# Side-chain changes in a minibinder against a Myxococcus DUSAM domain protein

The binder covered two helical stretches of the target, a DUSAM domain-containing protein from Myxococcus, and reached its acidic N-terminal loop. This surface mixed exposed hydrophobic side chains with polar and charged ones. Nothing here was made or tested in a lab, and all structures and binding effects are predictions.

Target sequence: MSDELDWDPIRTLARRVLQGGEGLVLTDDIRTLLERTAREVGIGISEATDLLATDAGARTLLEECARRIREGSSRMVSSLNQMYRHKRAGDFDAARQVMRDVLAVERVPHYREVAQGQLDEMSDDP

Starting binder, 65 residues: MRRFDLAGMTAEQAKQLFRDRAEEGGLSRREYMIYAARYVFEHADENPSYSPEQVDSLLRALLGL

Structure prediction before any mutation:
């Protein structure tokens, strides 16, 4: 069974609303998408519910979801490249530390899972 | 898992190939993510024509970044 993340819908919505200037209309589908995405990026249910009470709050929630996804994506790609450079150099202490540094600041569960998996993989290395 | 040539593949094609191979080999989600990251970097080492942008694109596609 696959618990596949699909952030294409939220990325599309963010592009249309935040960059394209479209108004944000809280249809049932948009509310469901924002509620689901908030959970996926580590935003609490109470905070998301409060934000969704107004149009301005819904836009704030969309902005924060998009920011966490964008920043976490960039952080993870950069960190994986850095980790691998250390591994190639034989410096496994430095490689592990790169992943620990991600875990120290990352709030998005999926990105934390990627970092933790890499760290666990290196537990058998020197 | 056997190595294969990713040259000429889009990131989407590579993603589907990796999913098929992971399912064939019975990899857990955790094992898949470890395998995919390692494979991308080793593949780039063996194929100097791969740009850093292509490496990043593959990482994003295969790991859901």
């Amino acid at each position: 069974m696959s618990d596949e993340l699909d952030w294409d819908p939220i990325r599309t919505l963010a592009r249309r609303v935040l960059q394209g200037g479209e108004g944000l209309v809280l249809t049932d589908d948009i509310r469901t998408l924002l509620e689901r995405t908030a959970r996926e990026v580590g935003i609490g249910i109470s905070e998301a519910t409060d934000l969704l009470a107004t149009d301005a709050g819904a836009r704030t929630l969309l902005e924060e979801c998009a920011r966490r996804i964008r920043e976490g994506s960039s952080r993870m790609v950069s960190s994986l490249n850095q980790m691998y450079r250390h591994k190639r150099a034989g410096d496994f202490d430095a490689a592990r530390q790169v992943m620990r540094d991600v875990l120290a600041v990352e709030r998005v569960p999926h990105y934390r899972e990627v970092a933790q998996g890499q760290l666990d993989e290196m537990s058998d290395d020197p | 898992m056997r190595r294969f040539d990713l040259a000429g593949m889009t990131a989407e094609q590579a993603k589907q190939l990796f999913r098929d191979r992971a399912e064939e080999g019975g990899l857990s989600r955790r094992e898949y993510m470890i395998y995919a990251a390692r494979y991308v970097f080793e593949h780039a080492d063996e194929n100097p024509s791969y740009s850093p942008e292509q490496v990043d694109s593959l990482l994003r596609a295969l790991l859901g970044l």

The binder's second helix ran from the target's His110 and Glu113, past Asp120 and Glu121, to Tyr84 and Arg88. Its third helix and tail lay against the target stretch from Ser73 to Asn81, while its first helix reached Glu4. Each variant was built on and compared with the best design so far, called the template.

## R29I+F41V+D45S

Our model suggests that R29I+F41V+D45S severely hindered recognition of the target. In the template, the binder's Arg29 bonded to the target's His110 and Glu113, Phe41 rested on Leu80, Asn81 and Tyr84, and Asp45 bonded to Tyr84 and Arg88. The variant had no reliable pose, perhaps because it gave up charge pairs and an aromatic ring at once.

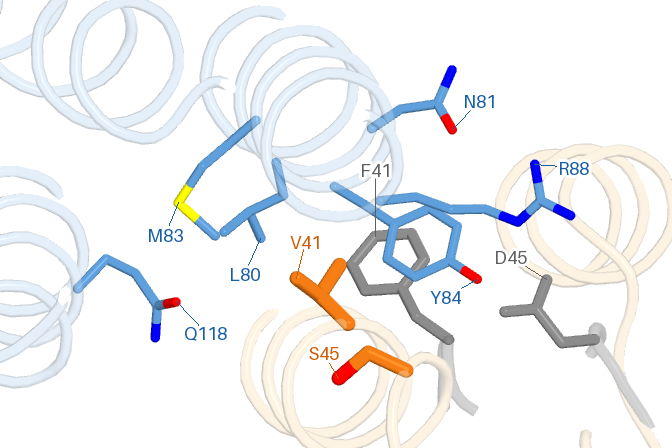
F41V and D45S near the target's Leu80, Tyr84 and Arg88, with old side chains gray, new ones orange and target residues blue. The close-ups each come from a single predicted structure, whose polar contacts are dashed; the description keeps to bonds found in a majority of the models.

## A37V+F41N+L63V

Introducing A37V+F41N+L63V greatly decreased predicted affinity, leaving no dependable complex to inspect. The binder's Ala37 had only grazed the target's Gln118, and Leu63 had bonded to His110 through its backbone. Valine tends to suit helices less well than either residue, and asparagine offers less packing surface than Phe41 did.

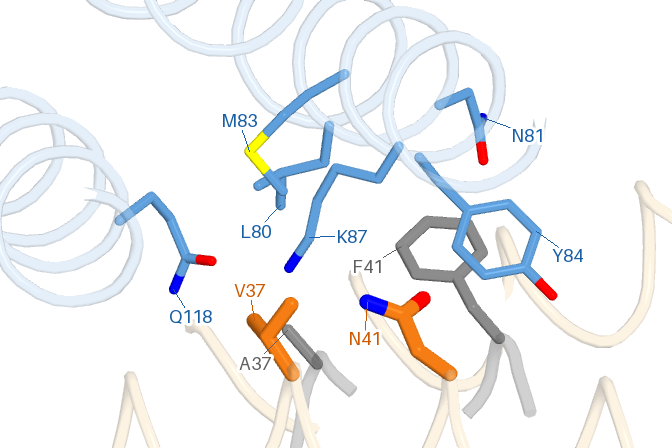
F41N and A37V near the target's Leu80, Tyr84 and Gln118.

## R29D+L63K

R29D+L63K, when placed in the template, shifted predicted binding unfavorably. The binder took a different pose, with its Lys63 bonding to the target's His110 and Glu113, while Asp29 found no lasting partner. An acid was plausibly a poor substitute for an arginine that had paired with Glu113.

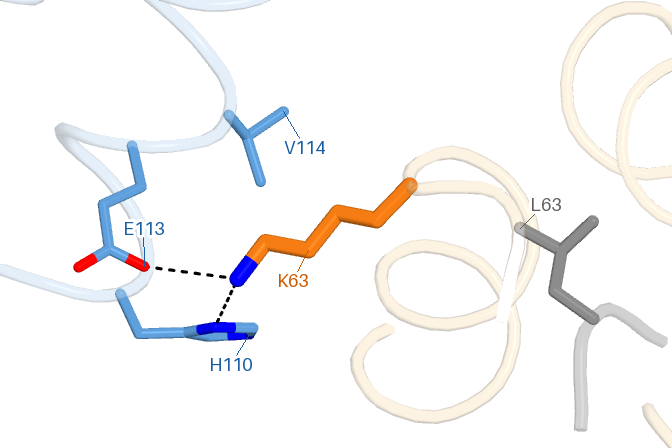
L63K near the target's His110, Glu113 and Val114, with the old binder laid onto the new pose.

## F41I+E42I+D45A

The model suggests that F41I+E42I+D45A strongly hindered recognition. All three new side chains packed against the target's Tyr84, but position 41 lost touch with Asn81, and Ala45 could form neither the hydrogen bond to Tyr84 nor the salt bridge to Arg88. Hydrophobic contact alone seemed insufficient on this partly polar patch.

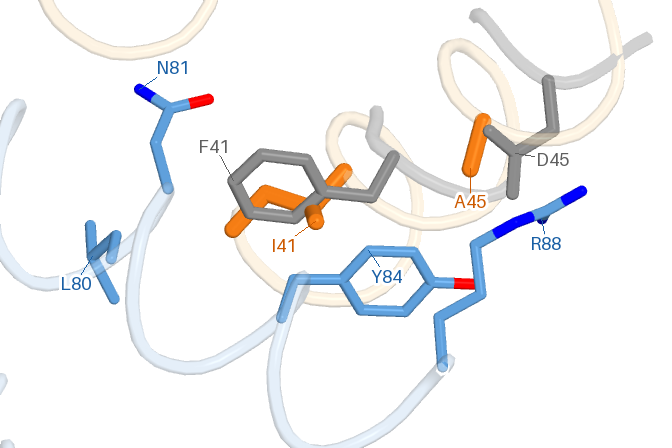
F41I and D45A beside the target's Asn81, Tyr84 and Arg88.

## A37D+D45Q+L63I

Introducing A37D+D45Q+L63I sharply lowered predicted affinity. No pose was trustworthy, so any explanation is tentative. The binder gained a charge close to the target's Gln118, lost the acid that paired with Arg88, and took on a β-branched residue where its backbone had met His110.

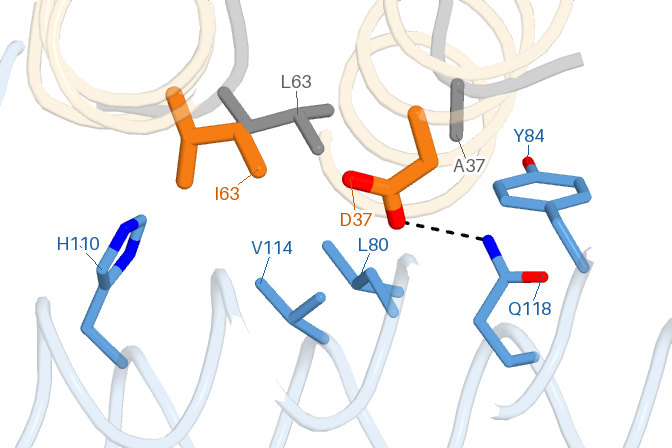
L63I and A37D near the target's Leu80, His110 and Gln118.

## M33Y+F41K+D56N

M33Y+F41K+D56N shifted predicted binding favorably and became the template. The binder's Tyr33 packed on the target's His110 and Val114, where methionine had touched Glu113 and Val114. Lys41 gave up Leu80 but lay along Tyr84 and hydrogen-bonded to Asn81, despite the like charge of Arg88 nearby. Asn56 kept the aspartate's contacts with Val77 and Asn81.

Lysine may have suited this patch by combining a nonpolar stem with a polar tip, although no single change can be credited. The gain came even though the binder's Arg29 and Asp45 lost their hydrogen bonds to His110 and Tyr84.

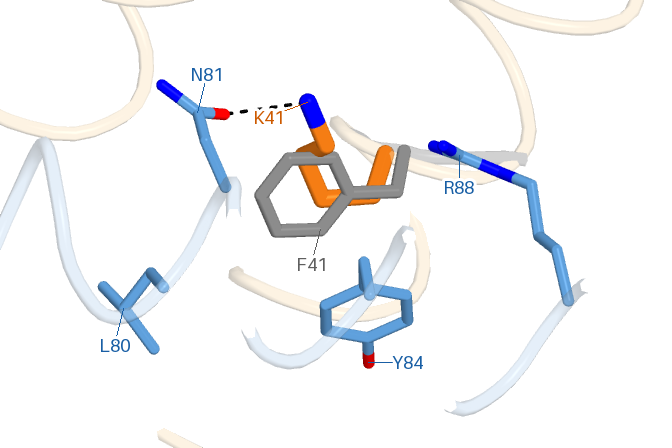
F41K among the target's Leu80, Asn81, Tyr84 and Arg88.

## Y32L+Y33K+R60Q

Our model suggests that Y32L+Y33K+R60Q badly impaired recognition. The binder's Leu32 lost the tyrosine's contact with the target's Met1, Lys33 no longer packed on His110 and Val114, and Arg29 parted from Glu113. Gln60 preserved the arginine's contacts with Ser73 and Val77, so the visible damage lay mainly around the two missing rings.

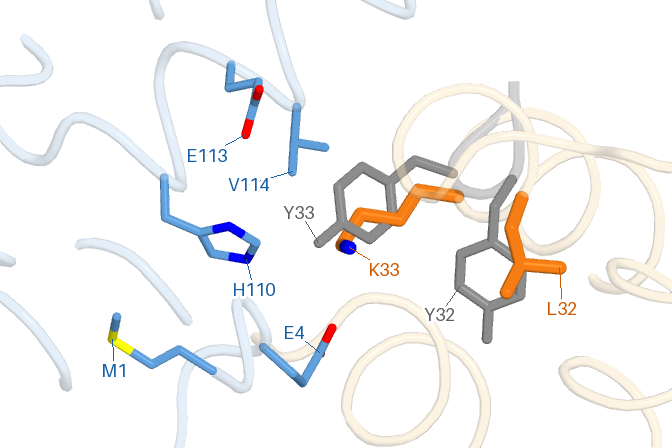
Y33K and Y32L near the target's Met1, His110 and Val114.

## R29N+K41A+R60Q

Introducing R29N+K41A+R60Q greatly reduced predicted affinity, and the binder had no convincing placement. Asn29 lacked the charge to pair with the target's Glu113, and Ala41 had no polar tip for Asn81. The loss of two arginines and a lysine may also have mattered against a target with so many acidic residues.

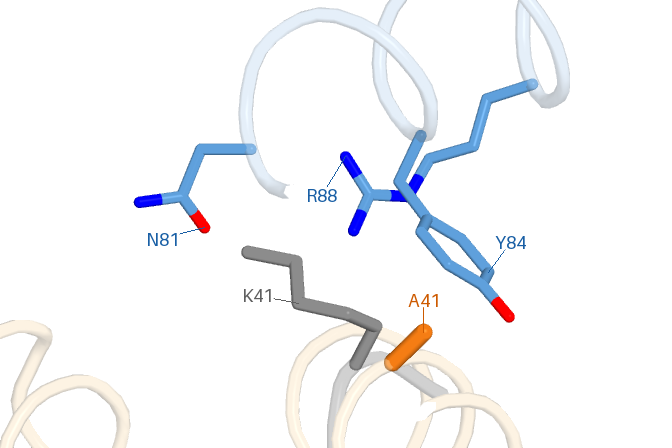
K41A near the target's Asn81, Tyr84 and Arg88, with the variant laid onto the earlier pose.

## R19E+Y33F+K41E

R19E+Y33F+K41E, placed in the template, shifted predicted binding far in the unfavorable direction, with no credible pose. The binder's Arg19 had contacted the target's Met1 and paired with Glu4, which a glutamate would tend to repel. Phe33 dropped the hydroxyl from the ring against His110, and Glu41 reversed the charge beside Asn81 and Tyr84.

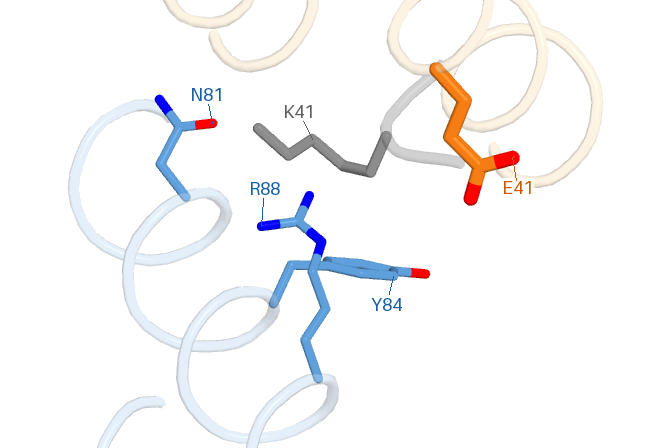
K41E near the target's Asn81, Tyr84 and Arg88, with the variant overlaid on the earlier pose.

## G25A+G64D

The model suggests that G25A+G64D enhanced recognition, and both changes were carried into the template. Binder position 25 had no steady target contact before or after, and Asp64 kept the glycine's backbone bond to the target's His110. Arg30 took over the Glu113 salt bridge from Arg29, and Tyr32 left Met1. These contacts hardly explain the gain. Replacing glycines may have steadied the first helix and the tail.

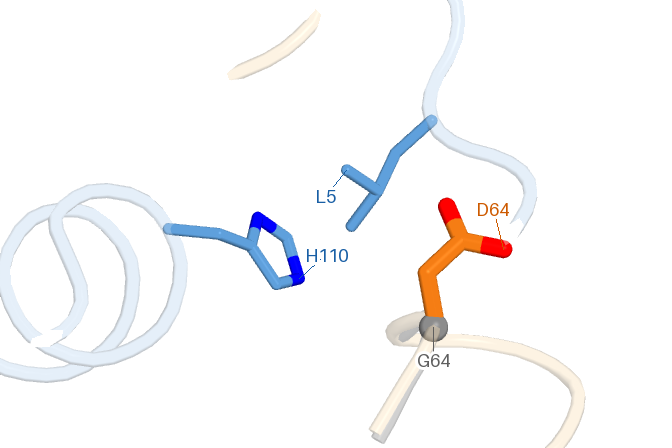
G64D beside the target's Leu5 and His110.

## R29N+L63I

Introducing R29N+L63I decreased predicted affinity. In this template the binder's Arg29 held the target's Asp3, a contact that Asn29 lost. Ile63 added packing on Met76 and Leu80, but the Arg19 salt bridge to Glu4, the Asp64 bond to His110 and the Leu65 contact with Met76 disappeared. The new packing apparently did not compensate.

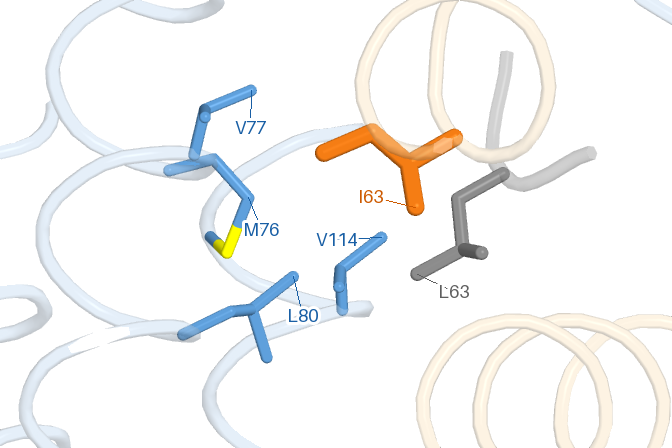
L63I among the target's Met76, Val77, Leu80 and Val114.

## I34V+D45E+P52Q

I34V+D45E+P52Q left predicted binding about where it was, so the template stayed. The binder's Val34 covered the target's Gly117 and Glu121 as isoleucine had. Glu45 reached Arg88 and Gln52 bonded to Asn81, both from positions that had lacked steady partners in this template, yet these additions brought no clear net benefit.

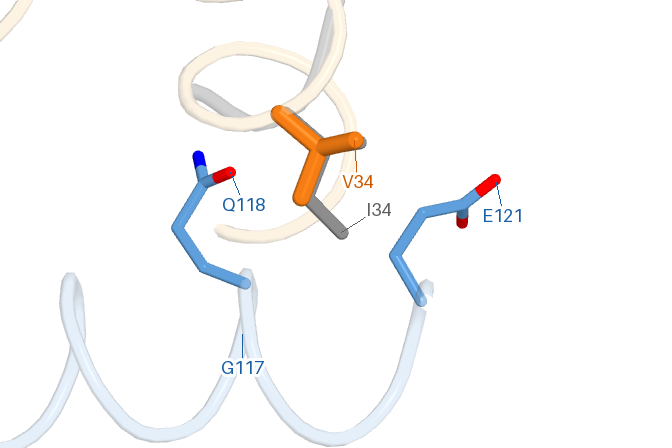
I34V against the target's Gly117, Gln118 and Glu121.

## Y33K+R38Q+L65M

Our model suggests that Y33K+R38Q+L65M hindered recognition. The pose shifted, and although the binder's Lys33 bonded to the target's His110, Gln38 traded the Glu121 salt bridge for a hydrogen bond to Lys87. Met65 lost the leucine's packing on Met76 and Tyr111 and its backbone bond to Arg11. Salt bridges to Glu4 and Asp120 also went, suggesting a broadly poorer fit.

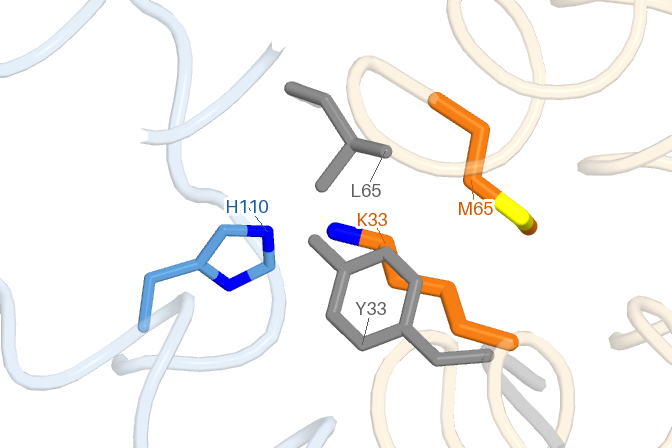
L65M and Y33K with the target's His110, the old binder laid onto the new pose.

## R19A+Y33F+K41E

Introducing R19A+Y33F+K41E cut predicted affinity steeply and gave no reliable pose. Alanine at binder position 19 removed the bridge to the target's Glu4 without adding a like charge, so repulsion there was not needed for such a loss. The shared Y33F+K41E pair could account for this result and the earlier R19E one, as could losing Arg19.

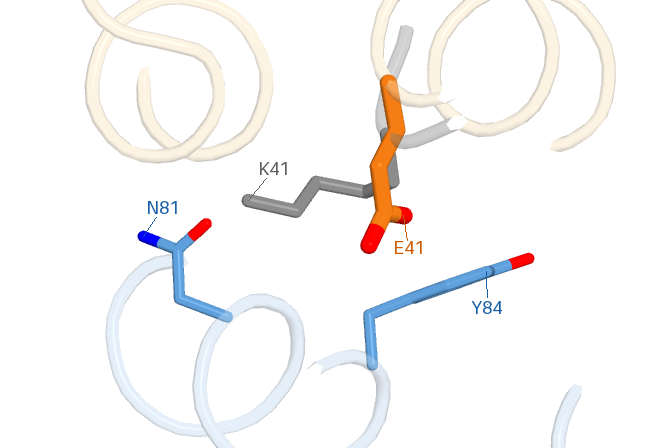
K41E near the target's Asn81 and Tyr84, with the variant laid onto the earlier pose.

## R19K+A37M+R60E

R19K+A37M+R60E, when placed in the template, shifted predicted binding very unfavorably. The binder's Lys19 kept its charge but did not hold the target's Glu4. Met37 reached Leu80, while Glu60 abandoned Ser73 and Val77 for a salt bridge to Arg70. The tail's contacts with His110 and Met76 and the Arg30 bridge to Glu113 were lost, so the new contacts may have come at the cost of proper seating.

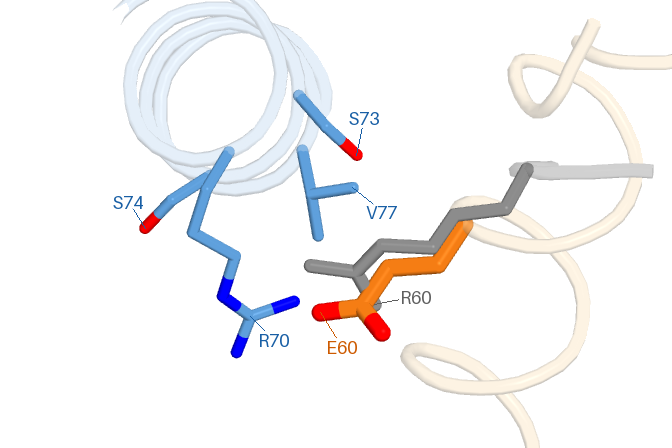
R60E near the target's Arg70, Ser73 and Val77.

## R29K+Y33Q

The model suggests that R29K+Y33Q had little effect on recognition, and it was not kept. The binder's Lys29 paired with the target's Glu113 instead of Asp3, taking over that bridge from Arg30. Gln33 only brushed His110, while Tyr32 regained Met1. A ring at 33 was evidently dispensable here, and lysine seemed an adequate cation at 29.

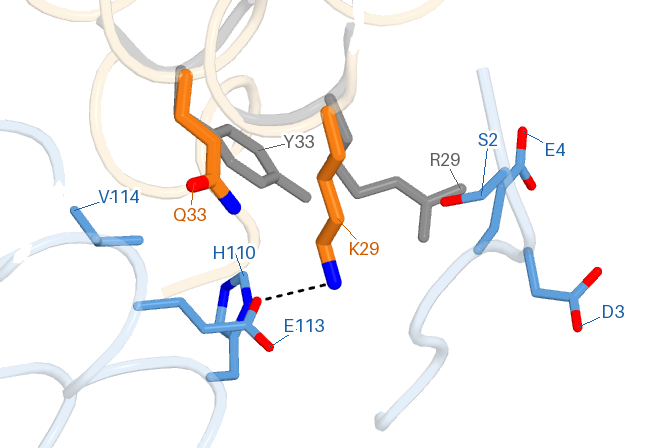
R29K and Y33Q near the target's Asp3, His110 and Glu113.

## I34A+D64F

Introducing I34A+D64F left predicted affinity essentially unchanged, and the template stood. The binder's Ala34 touched the target's Glu121 but no longer Gly117. Phe64 packed on Glu4 and retained the backbone bond to His110. Since a ring could stand in for the acid, the charge of Asp64 was probably not essential.

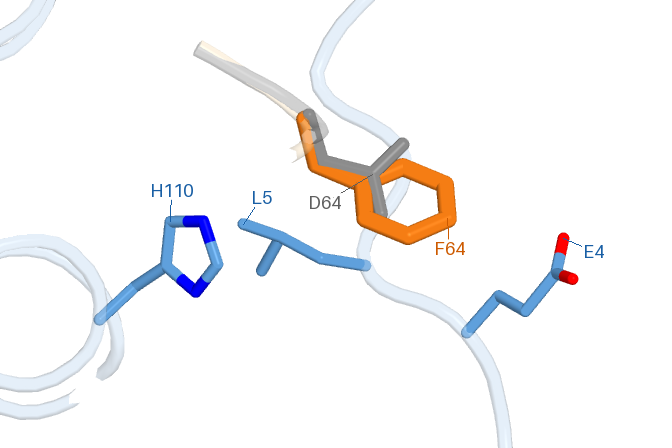
D64F beside the target's Glu4, Leu5 and His110.

## R30Y+L59F

R30Y+L59F shifted predicted binding heavily for the worse, leaving the pose unresolved. The binder's Arg30 had bridged the target's Glu113 and Asp120 while lying over Gly117, and tyrosine could not supply that charge. Leu59 had only skimmed Asn81, but a bulkier ring there might have crowded the interface or the binder's core.

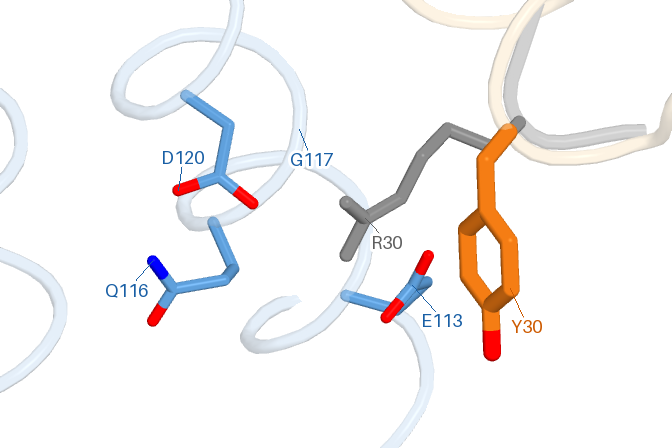
R30Y near the target's Glu113, Gly117 and Asp120, with the variant laid onto the earlier pose.

## I34N+K41Q

Our model suggests that I34N+K41Q made little difference to recognition, so it was not adopted. The binder's Asn34 kept the packing on the target's Gly117 and Glu121 and added hydrogen bonds to Gln118 and the Gly117 backbone. Gln41 stayed on Tyr84 and bonded to the Leu80 backbone instead of Asn81, while Asp45 returned to Tyr84. Position 41 apparently did not require a positive charge.

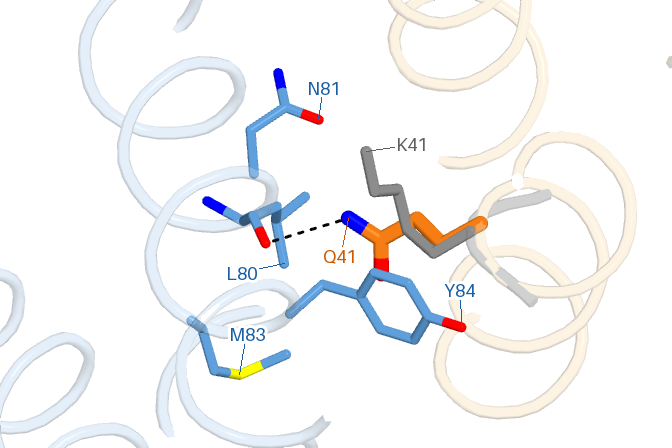
K41Q among the target's Leu80, Asn81 and Tyr84.

## What the target wants from a binder

The best design carried G25A+M33Y+F41K+D56N+G64D. It had a confidently modelled interface and was predicted to bind better than the starting design.

Final binder: MRRFDLAGMTAEQAKQLFRDRAEEAGLSRREYYIYAARYVKEHADENPSYSPEQVNSLLRALLDL

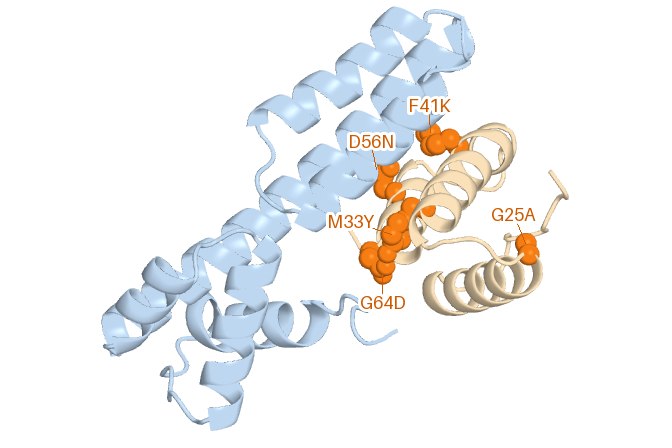
The final complex, with the target pale blue, the binder pale orange and side chains that differ from the start as orange spheres.

Because changes came in groups, the preferences at each position are inferences. The predictions favor positive binder residues facing the target's acids: Arg19 at Glu4, arginine or lysine at 29 near Asp3 or Glu113, Arg30 between Glu113 and Asp120, and Arg38 at Glu121.

At binder position 41, they favor a long side chain with a neutral or positive polar tip, lying along the target's Tyr84. Lysine and glutamine served, whereas variants with smaller residues, isoleucine or glutamate fared badly. Tyr33 suited the target's His110, and glutamine was tolerated there, but both lysine variants lost ground.

On the binder's third helix and tail, the predictions favor keeping Asn56 against the target's Val77 and Asn81, Arg60 against Ser73 and Val77, the backbone of Leu63 and residue 64 against His110, and Leu65 on Met76 and Tyr111. Positions 34 and 64 accepted varied side chains, and Ala25 with Asp64 outperformed the original glycines.

The predictions argue against enlarging the binder's Ala37, replacing Arg19, Arg60 or Leu63, or removing the positive charge at 29 or 30. Added hydrophobic contact was not favored where established polar contacts were lost along with it.